The target was a HypC/HybG/HupF family hydrogenase formation chaperone from Mycobacterium sp.

Target sequence: MCLGIPGQVVRMLDGYNDQVALVDVVGEHRKVNVGMLPEETFAPGDWVIIHMGFVVEKTDKAGAEEAMAGLKLMGSGGGEPEGIN

Starting minibinder sequence: SERDKRILREIIRIVKELRKKSKRTAIRVVRELIDFLEKNAKTDFLRLALLMLKALEKKLKKVSESEVKKTLNHFINVLEQHLSGEFAFNQ

Here is the predicted structure of the unmutated complex.
Amino acid sequence: MCLGIPGQVVRMLDGYNDQVALVDVVGEHRKVNVGMLPEETFAPGDWVIIHMGFVVEKTDKAGAEEAMAGLKLMGSGGGEPEGIN
Amino acid sequence: SERDKRILREIIRIVKELRKKSKRTAIRVVRELIDFLEKNAKTDFLRLALLMLKALEKKLKKVSESEVKKTLNHFINVLEQHLSGEFAFNQ
């Protein structure tokens, strides 16, 4: 099962019909698609789990810390698929 | 991969055709697509598409018949954004 990458919402981006947020991901601001969760709202400071550039889950700080701890345990290099030997 | 992109492209084509169908038919076909991906999605690319279809099914079950086409159009856009690779990160 692939783990998501945690991020913290900076703000929603204008011009994308509320489908794209700017999210702080490990210190870098990236555009992330939120369209999978049409019933959710995203405000500055909200914590999210991101998979391949899409928010798959809204979470809290503890959940984001847990996701980050899981990624560090796997020891994967940035950008490489996990679990490949 | 090109194989995974071809699979997603076919799924998008099928979902587009559901805009002409009843809510009951749309839910049944989306469930069949979910079952297909549950058996066959071996990559992160297809697993994300599976999650998108599950989100679509959930929303379709909540909306009235009059909202089905709008719901399908929304998720077609989400699936097309995934196919395009526009939001892909280095992972």

Every structure and effect on binding reported here was computed, and none was measured.

Trial 1 changed the binder's M to I at position 52, in helix 3, and V to N at position 78, in helix 4. Both old residues rested on target F54, the methionine also touching M36 and the valine G35. The pair probably left the binder holding far less tightly, as the model found no reliable complex. Branching at 52 or polarity at 78 may have spoiled the nonpolar fit.

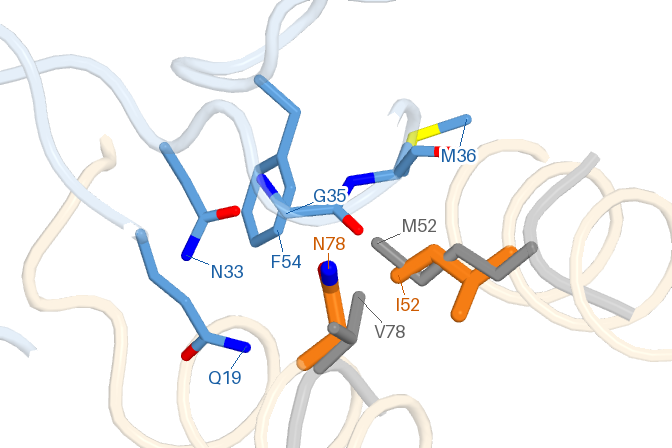
M to I at position 52 and V to N at position 78 near target G35, M36 and F54, with old side chains gray, new ones orange and target residues blue. These views use one predicted model apiece and draw its polar contacts as dashes; the description keeps to bonds found in a majority of the models.

Trial 2 changed F to W at position 75, in helix 4, and A to M at position 88, in the terminal loop. The phenylalanine had met target P38, while the alanine only grazed target M52. The predicted change in binding was an increase. W75 lay against target M36 and M88 against target M52, although some contacts elsewhere disappeared. Larger side chains plausibly covered these methionines better, but neither edit was tested alone. Both were carried forward.

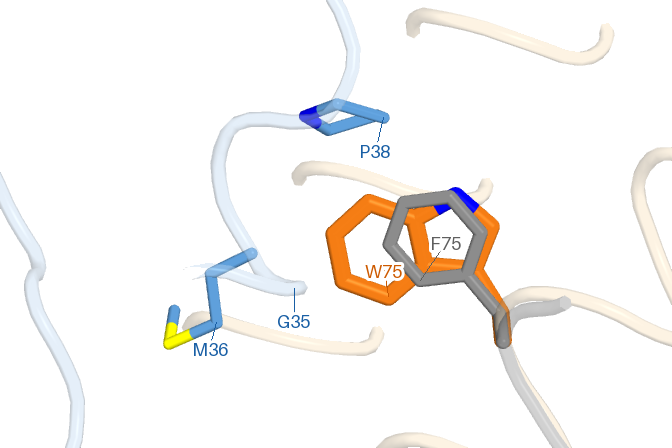
F to W at position 75, with target G35, M36 and P38.

Trial 3 changed W to Q at position 75, which touched target M36, and F to Y at position 89, a loop residue nestled among target I5, V25, R30, V32, I50 and G53. These edits hurt predicted binding severely, leaving no dependable arrangement. Each brought a polar group into largely nonpolar surroundings, so either could have been responsible.

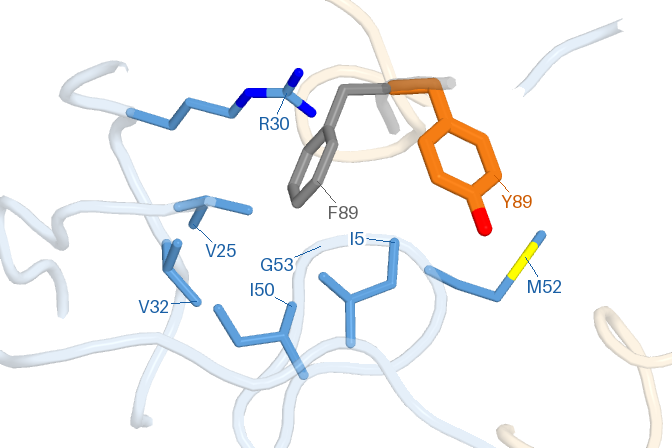
F to Y at position 89, with target I5, V25, R30, V32, I50 and G53.

Trial 4 combined F to Y at position 89, in that same pocket, with M to F at position 52, beside target M36 and F54. The edits rendered the modelled binder less potent than the best design so far. F52 kept its neighbours, but Y89 made no lasting contact, and binder L48 lost target M36. The pocket may have excluded the hydroxyl, though the ring at 52 could also have contributed.

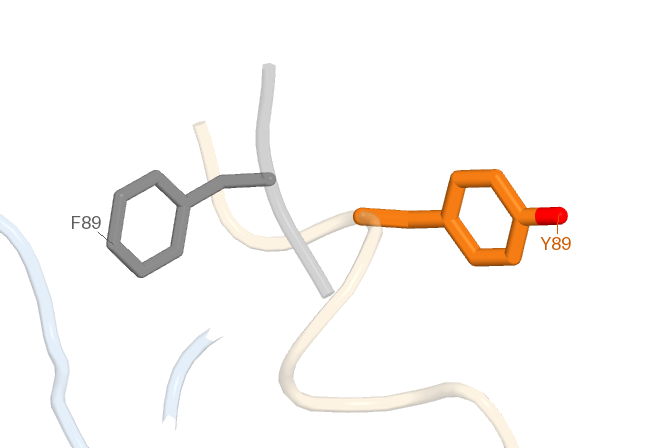
F to Y at position 89, with the old binder laid onto the new pose and no target residue close enough to draw.

Trial 5 changed N to Q at position 90 and Q to E at position 91, where neither terminal residue had held the target steadily. The variant was predicted to bind about equally. E91 formed a salt bridge with target R30, which Q90 brushed. A charge pair at a mobile chain end probably offered little over contact with water, and neither edit was kept.

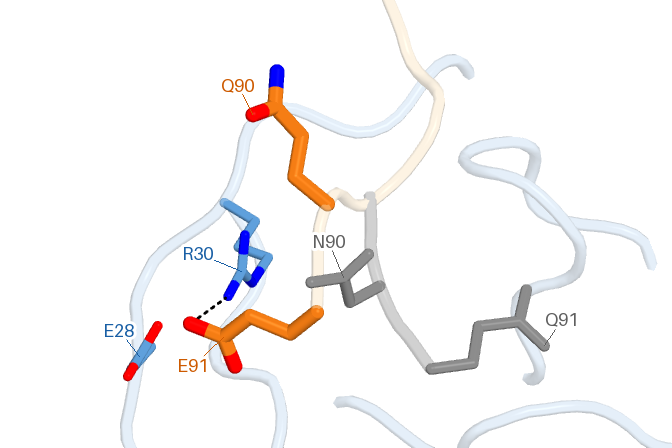
N to Q at position 90 and Q to E at position 91, with target E28 and R30 and the old binder laid onto the new pose.

Trial 6 changed A to R at position 55, a helix 3 residue without a stable contact, and Q to M at position 81, in helix 4, which had hydrogen-bonded to target N33. In the prediction, the target found this variant a tighter partner. R55 reached target M36 and hydrogen-bonded to the V56 backbone, while M81 met target F54. Binder L51 also gained target M36 and V56, and L48 regained target M52. The broader packing likely helped, though the credit could not be divided, and both edits joined the best design so far.

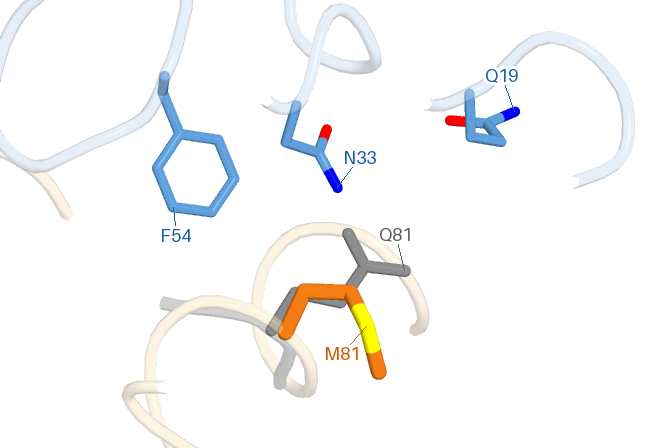
Q to M at position 81, with target Q19, N33 and F54.

Trial 7 changed only V to M at position 78, which sat against target G35 and F54. This probably left binding far weaker in the model. M78 additionally reached target M36, but binder L48 and W75 lost that residue, and H74 moved from target P38 to Q19. Glycine lets a neighbouring helix approach closely, and the longer side chain seemed to disturb that snug fit.

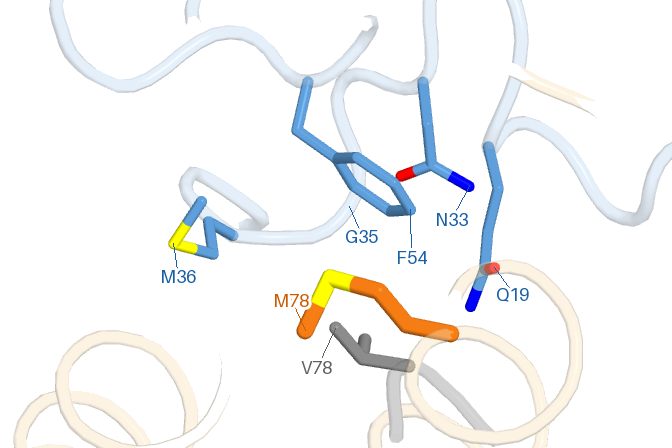
V to M at position 78, with target G35, M36 and F54.

Trial 8 changed D to K at position 44 and L to F at position 48, both in helix 3. The aspartate had touched target H51, and the leucine target M36, H51, M52 and F54. The computed change in binding was a large decrease. K44 scarcely reached target M52. F48 added target V56, but binder L51 lost it and F45 lost target M52. Crowding, the charge reversal or both may have been at work.

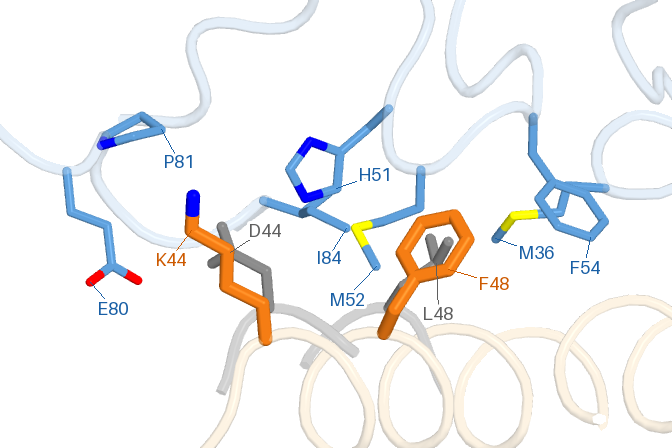
D to K at position 44 and L to F at position 48, with target M36, H51, M52 and F54.

Trial 9 made L to F at position 48 alone, amid the same target residues. This edit hurt predicted binding. The ring again reached target V56 while binder F45 and L51 lost contacts, and D44 left target H51, suggesting that its bulk displaced its neighbours. The steeper decline in trial 8 implied a further cost from the lysine.

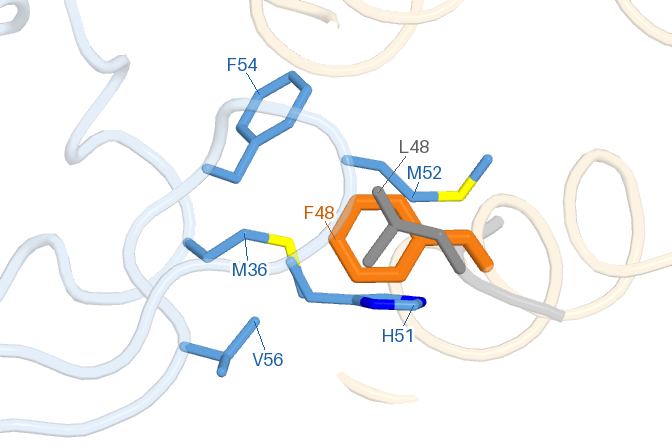
L to F at position 48, with target M36, H51, M52, F54 and V56.

Trial 10 changed R to Y at position 55, where arginine touched target M36 and bonded to the V56 backbone. The edit rendered the modelled binder neither more nor less potent. Tyrosine preserved both interactions, so reach and hydrogen bonding apparently mattered more than charge. Arginine was retained.

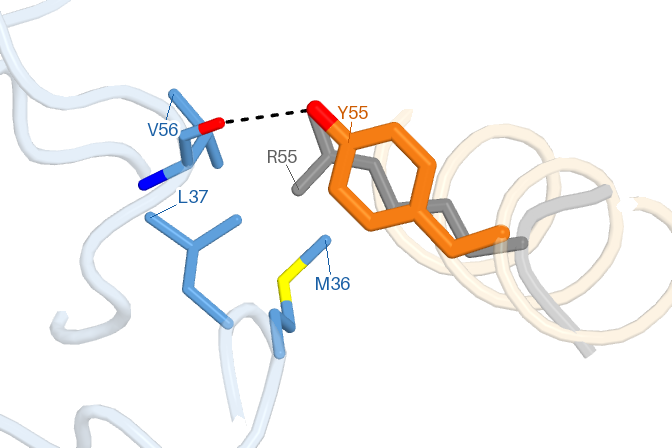
R to Y at position 55, with target M36, L37 and V56.

Trial 11 changed L to A at position 48, between target M36, H51, M52 and F54. The variant was predicted to bind far worse, and could not be placed with confidence. Alanine probably left a cavity where phenylalanine had been too bulky.

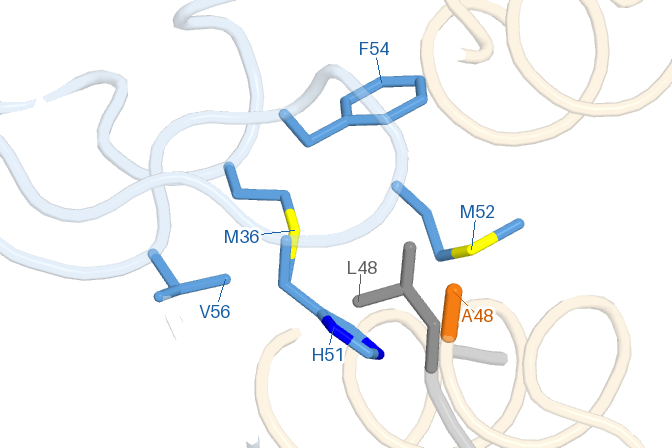
L to A at position 48, with target M36, H51, M52 and F54.

Trial 12 paired R to Y at position 55, beside target M36 and V56, with F to M at position 87, a loop residue spanning target V20, K31, V32, N33 and G53. The target was expected to find this a looser partner. Y55 kept its contacts and added target L37, but M87 retained only G53. The binder shifted, and its M88 and F89 lost contacts too. Since Y55 alone had been neutral, losing the ring at 87 probably unsettled the loop.

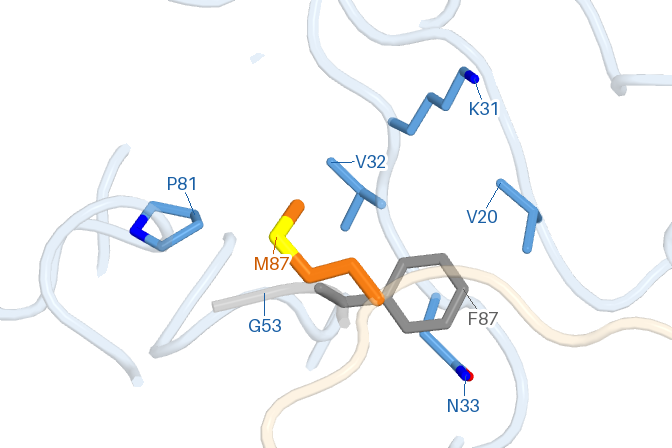
F to M at position 87, with target V20, K31, V32, N33 and G53.

Trial 13 changed V to A at position 78, against target G35 and F54, and F to Y at position 89, in the pocket around target V32 and I50. The pair probably left binding far looser, with no credible complex predicted. A gap at 78, a buried hydroxyl at 89 or both could explain this.

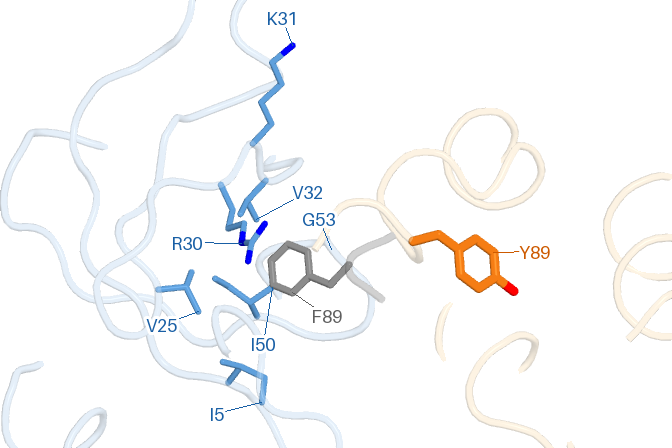
F to Y at position 89, with target V25, R30, V32, I50 and G53.

Trial 14 changed H to W at position 82, in helix 4 against target M52 and F54, and F to T at position 87, over target V20 and K31 to N33. The predicted change was a large decrease in binding, and the binder's placement became uncertain. Threonine probably could not replace the broad ring, consistent with trial 12, though tryptophan may also have been too large.

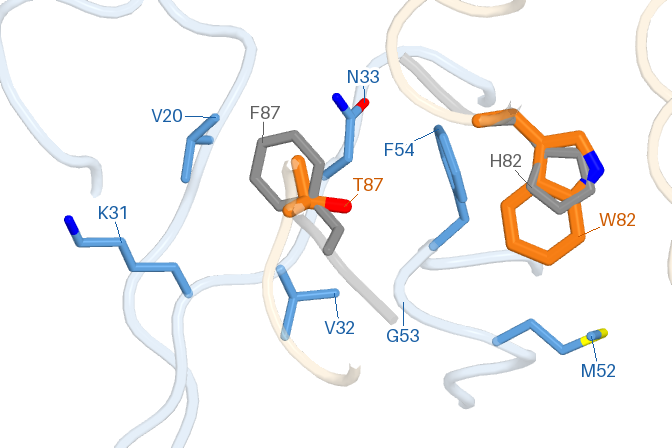
H to W at position 82 and F to T at position 87, with target V20, V32, N33, M52 and F54.

Trial 15 changed H to Y at position 82, beside target M52 and F54. It made no appreciable difference to predicted binding. Y82 kept both neighbours, while binder M81 lost target F54. One partly polar ring seemed to serve as well as another, and histidine stayed.

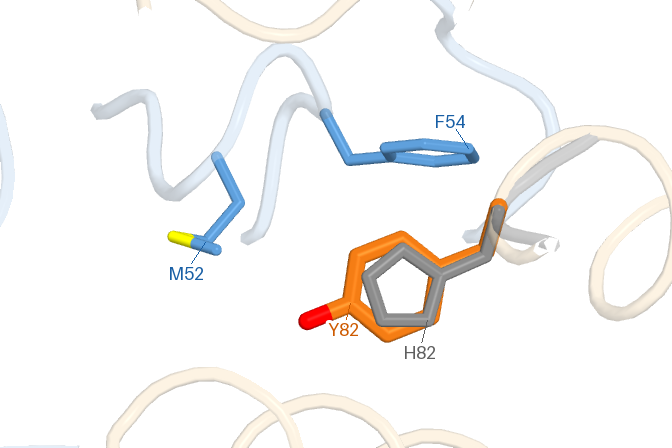
H to Y at position 82, with target M52 and F54.

Trial 16 changed L to Y at position 51, in helix 3 against target M36 and V56. This rendered the binder less potent in the model. Y51 kept only target M36, and binder W75 gained target P38. The rigid ring presumably fitted beside the target's valine less well than leucine had.

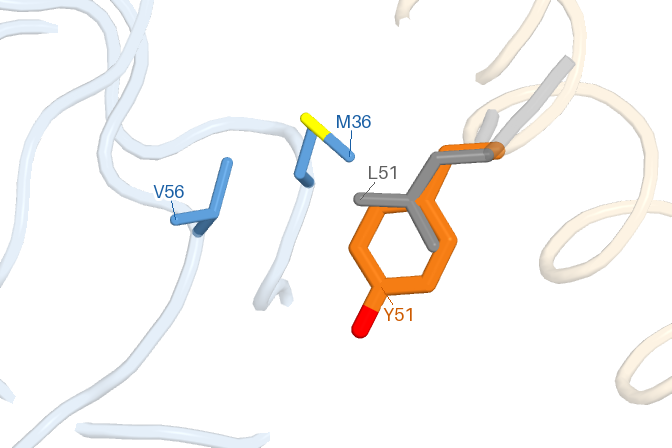
L to Y at position 51, with target M36 and V56.

Trial 17 changed M to Q at position 52, against target M36 and F54, and H to Y at position 74, in helix 4, which touched target G35 and P38 and hydrogen-bonded to the G35 backbone. The variant was predicted to bind far worse, with no trustworthy complex. Glutamine may have been too polar, or tyrosine too long to keep that bond.

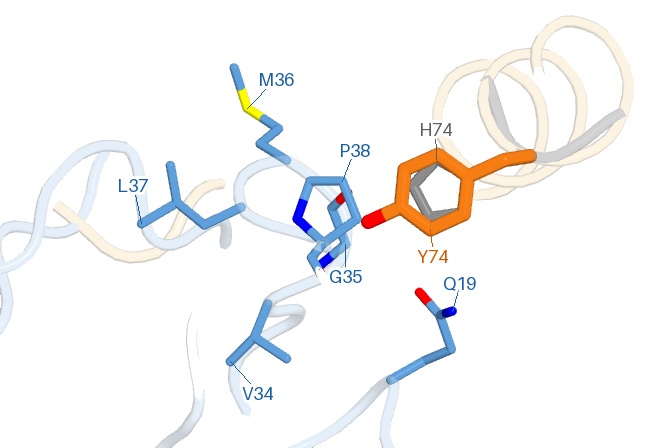
H to Y at position 74, with target G35, M36 and P38 and the variant laid onto the earlier design's pose.

Trial 18 changed H to F at position 82, again beside target M52 and F54. The target was predicted to find it a tighter partner. The contacts resembled tyrosine's, including binder M81's loss of target F54, so they did not explain the gain. A wholly nonpolar ring probably suited this greasy patch better. The edit was carried forward.

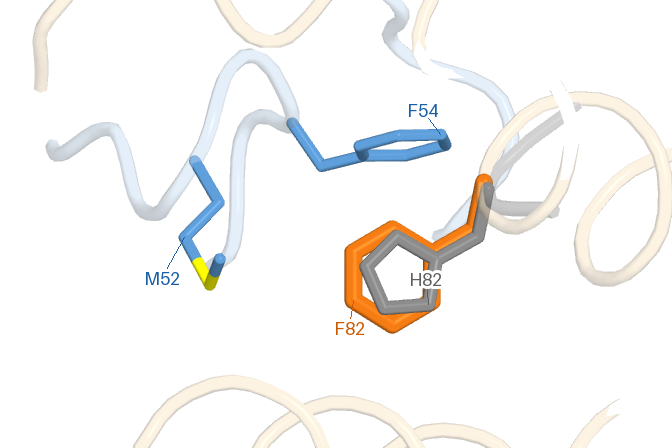
H to F at position 82, with target M52 and F54.

Trial 19 changed K to M at position 59, in helix 3, which formed a salt bridge with target E39, and V to M at position 78, against target G35 and F54. The pair probably left the modelled binding far weaker. M59 touched target P38 and E39, and binder K62 took over the salt bridge. M78 reached target M36 while binder W75 lost it and H74 moved toward target Q19, echoing trial 7, so position 78 could have accounted for the loss.

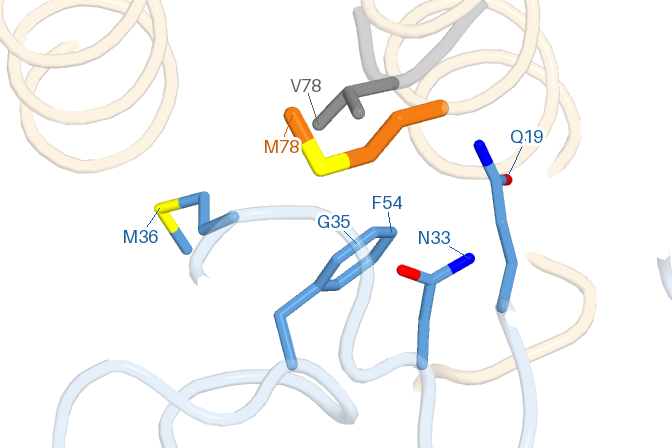
V to M at position 78, with target G35, M36 and F54.

The best design overall came from trial 18 and carried R55, W75, M81, F82 and M88. It was predicted to bind far better than the start, with a confidently modelled interface.

Final sequence: SERDKRILREIIRIVKELRKKSKRTAIRVVRELIDFLEKNAKTDFLRLALLMLKRLEKKLKKVSESEVKKTLNHWINVLEMFLSGEFMFNQ

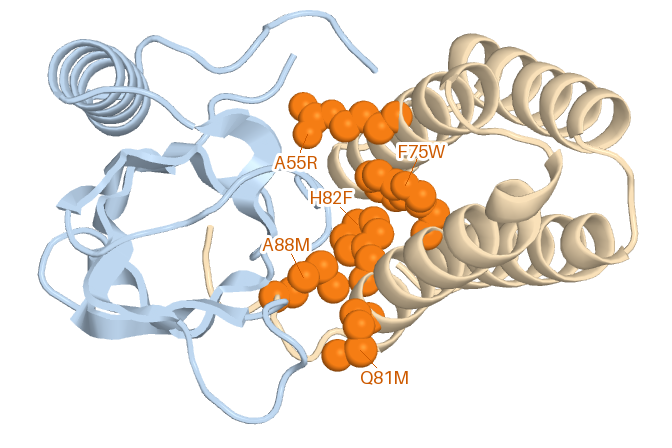
The final complex, with the target pale blue, the binder pale orange and side chains that differ from the start as orange spheres.

The predictions favored close nonpolar packing over target M36, M52 and F54. On the binder, this meant leucine at 48 and 51, compact valine at 78 and phenylalanine at 82. Methionine at 52, tryptophan at 75 and methionine at 88 also covered this patch, though they were only varied alongside other edits. In the loop, phenylalanines at 87 and 89 appeared to anchor the binder around target V32 and G53. At the margins, the favored design had a long hydrogen-bonding residue at 55, whether arginine or tyrosine, histidine at 74 by the target's G35 backbone and lysine at 59 by target E39. The predictions argued against extra bulk at 48, 51 or 78, shrinking 48 and, less certainly, lysine at 44, losing the ring at 87 or adding a hydroxyl at 89. Additional contacts brought no predicted benefit when they sat at the loose chain end or displaced neighbouring side chains.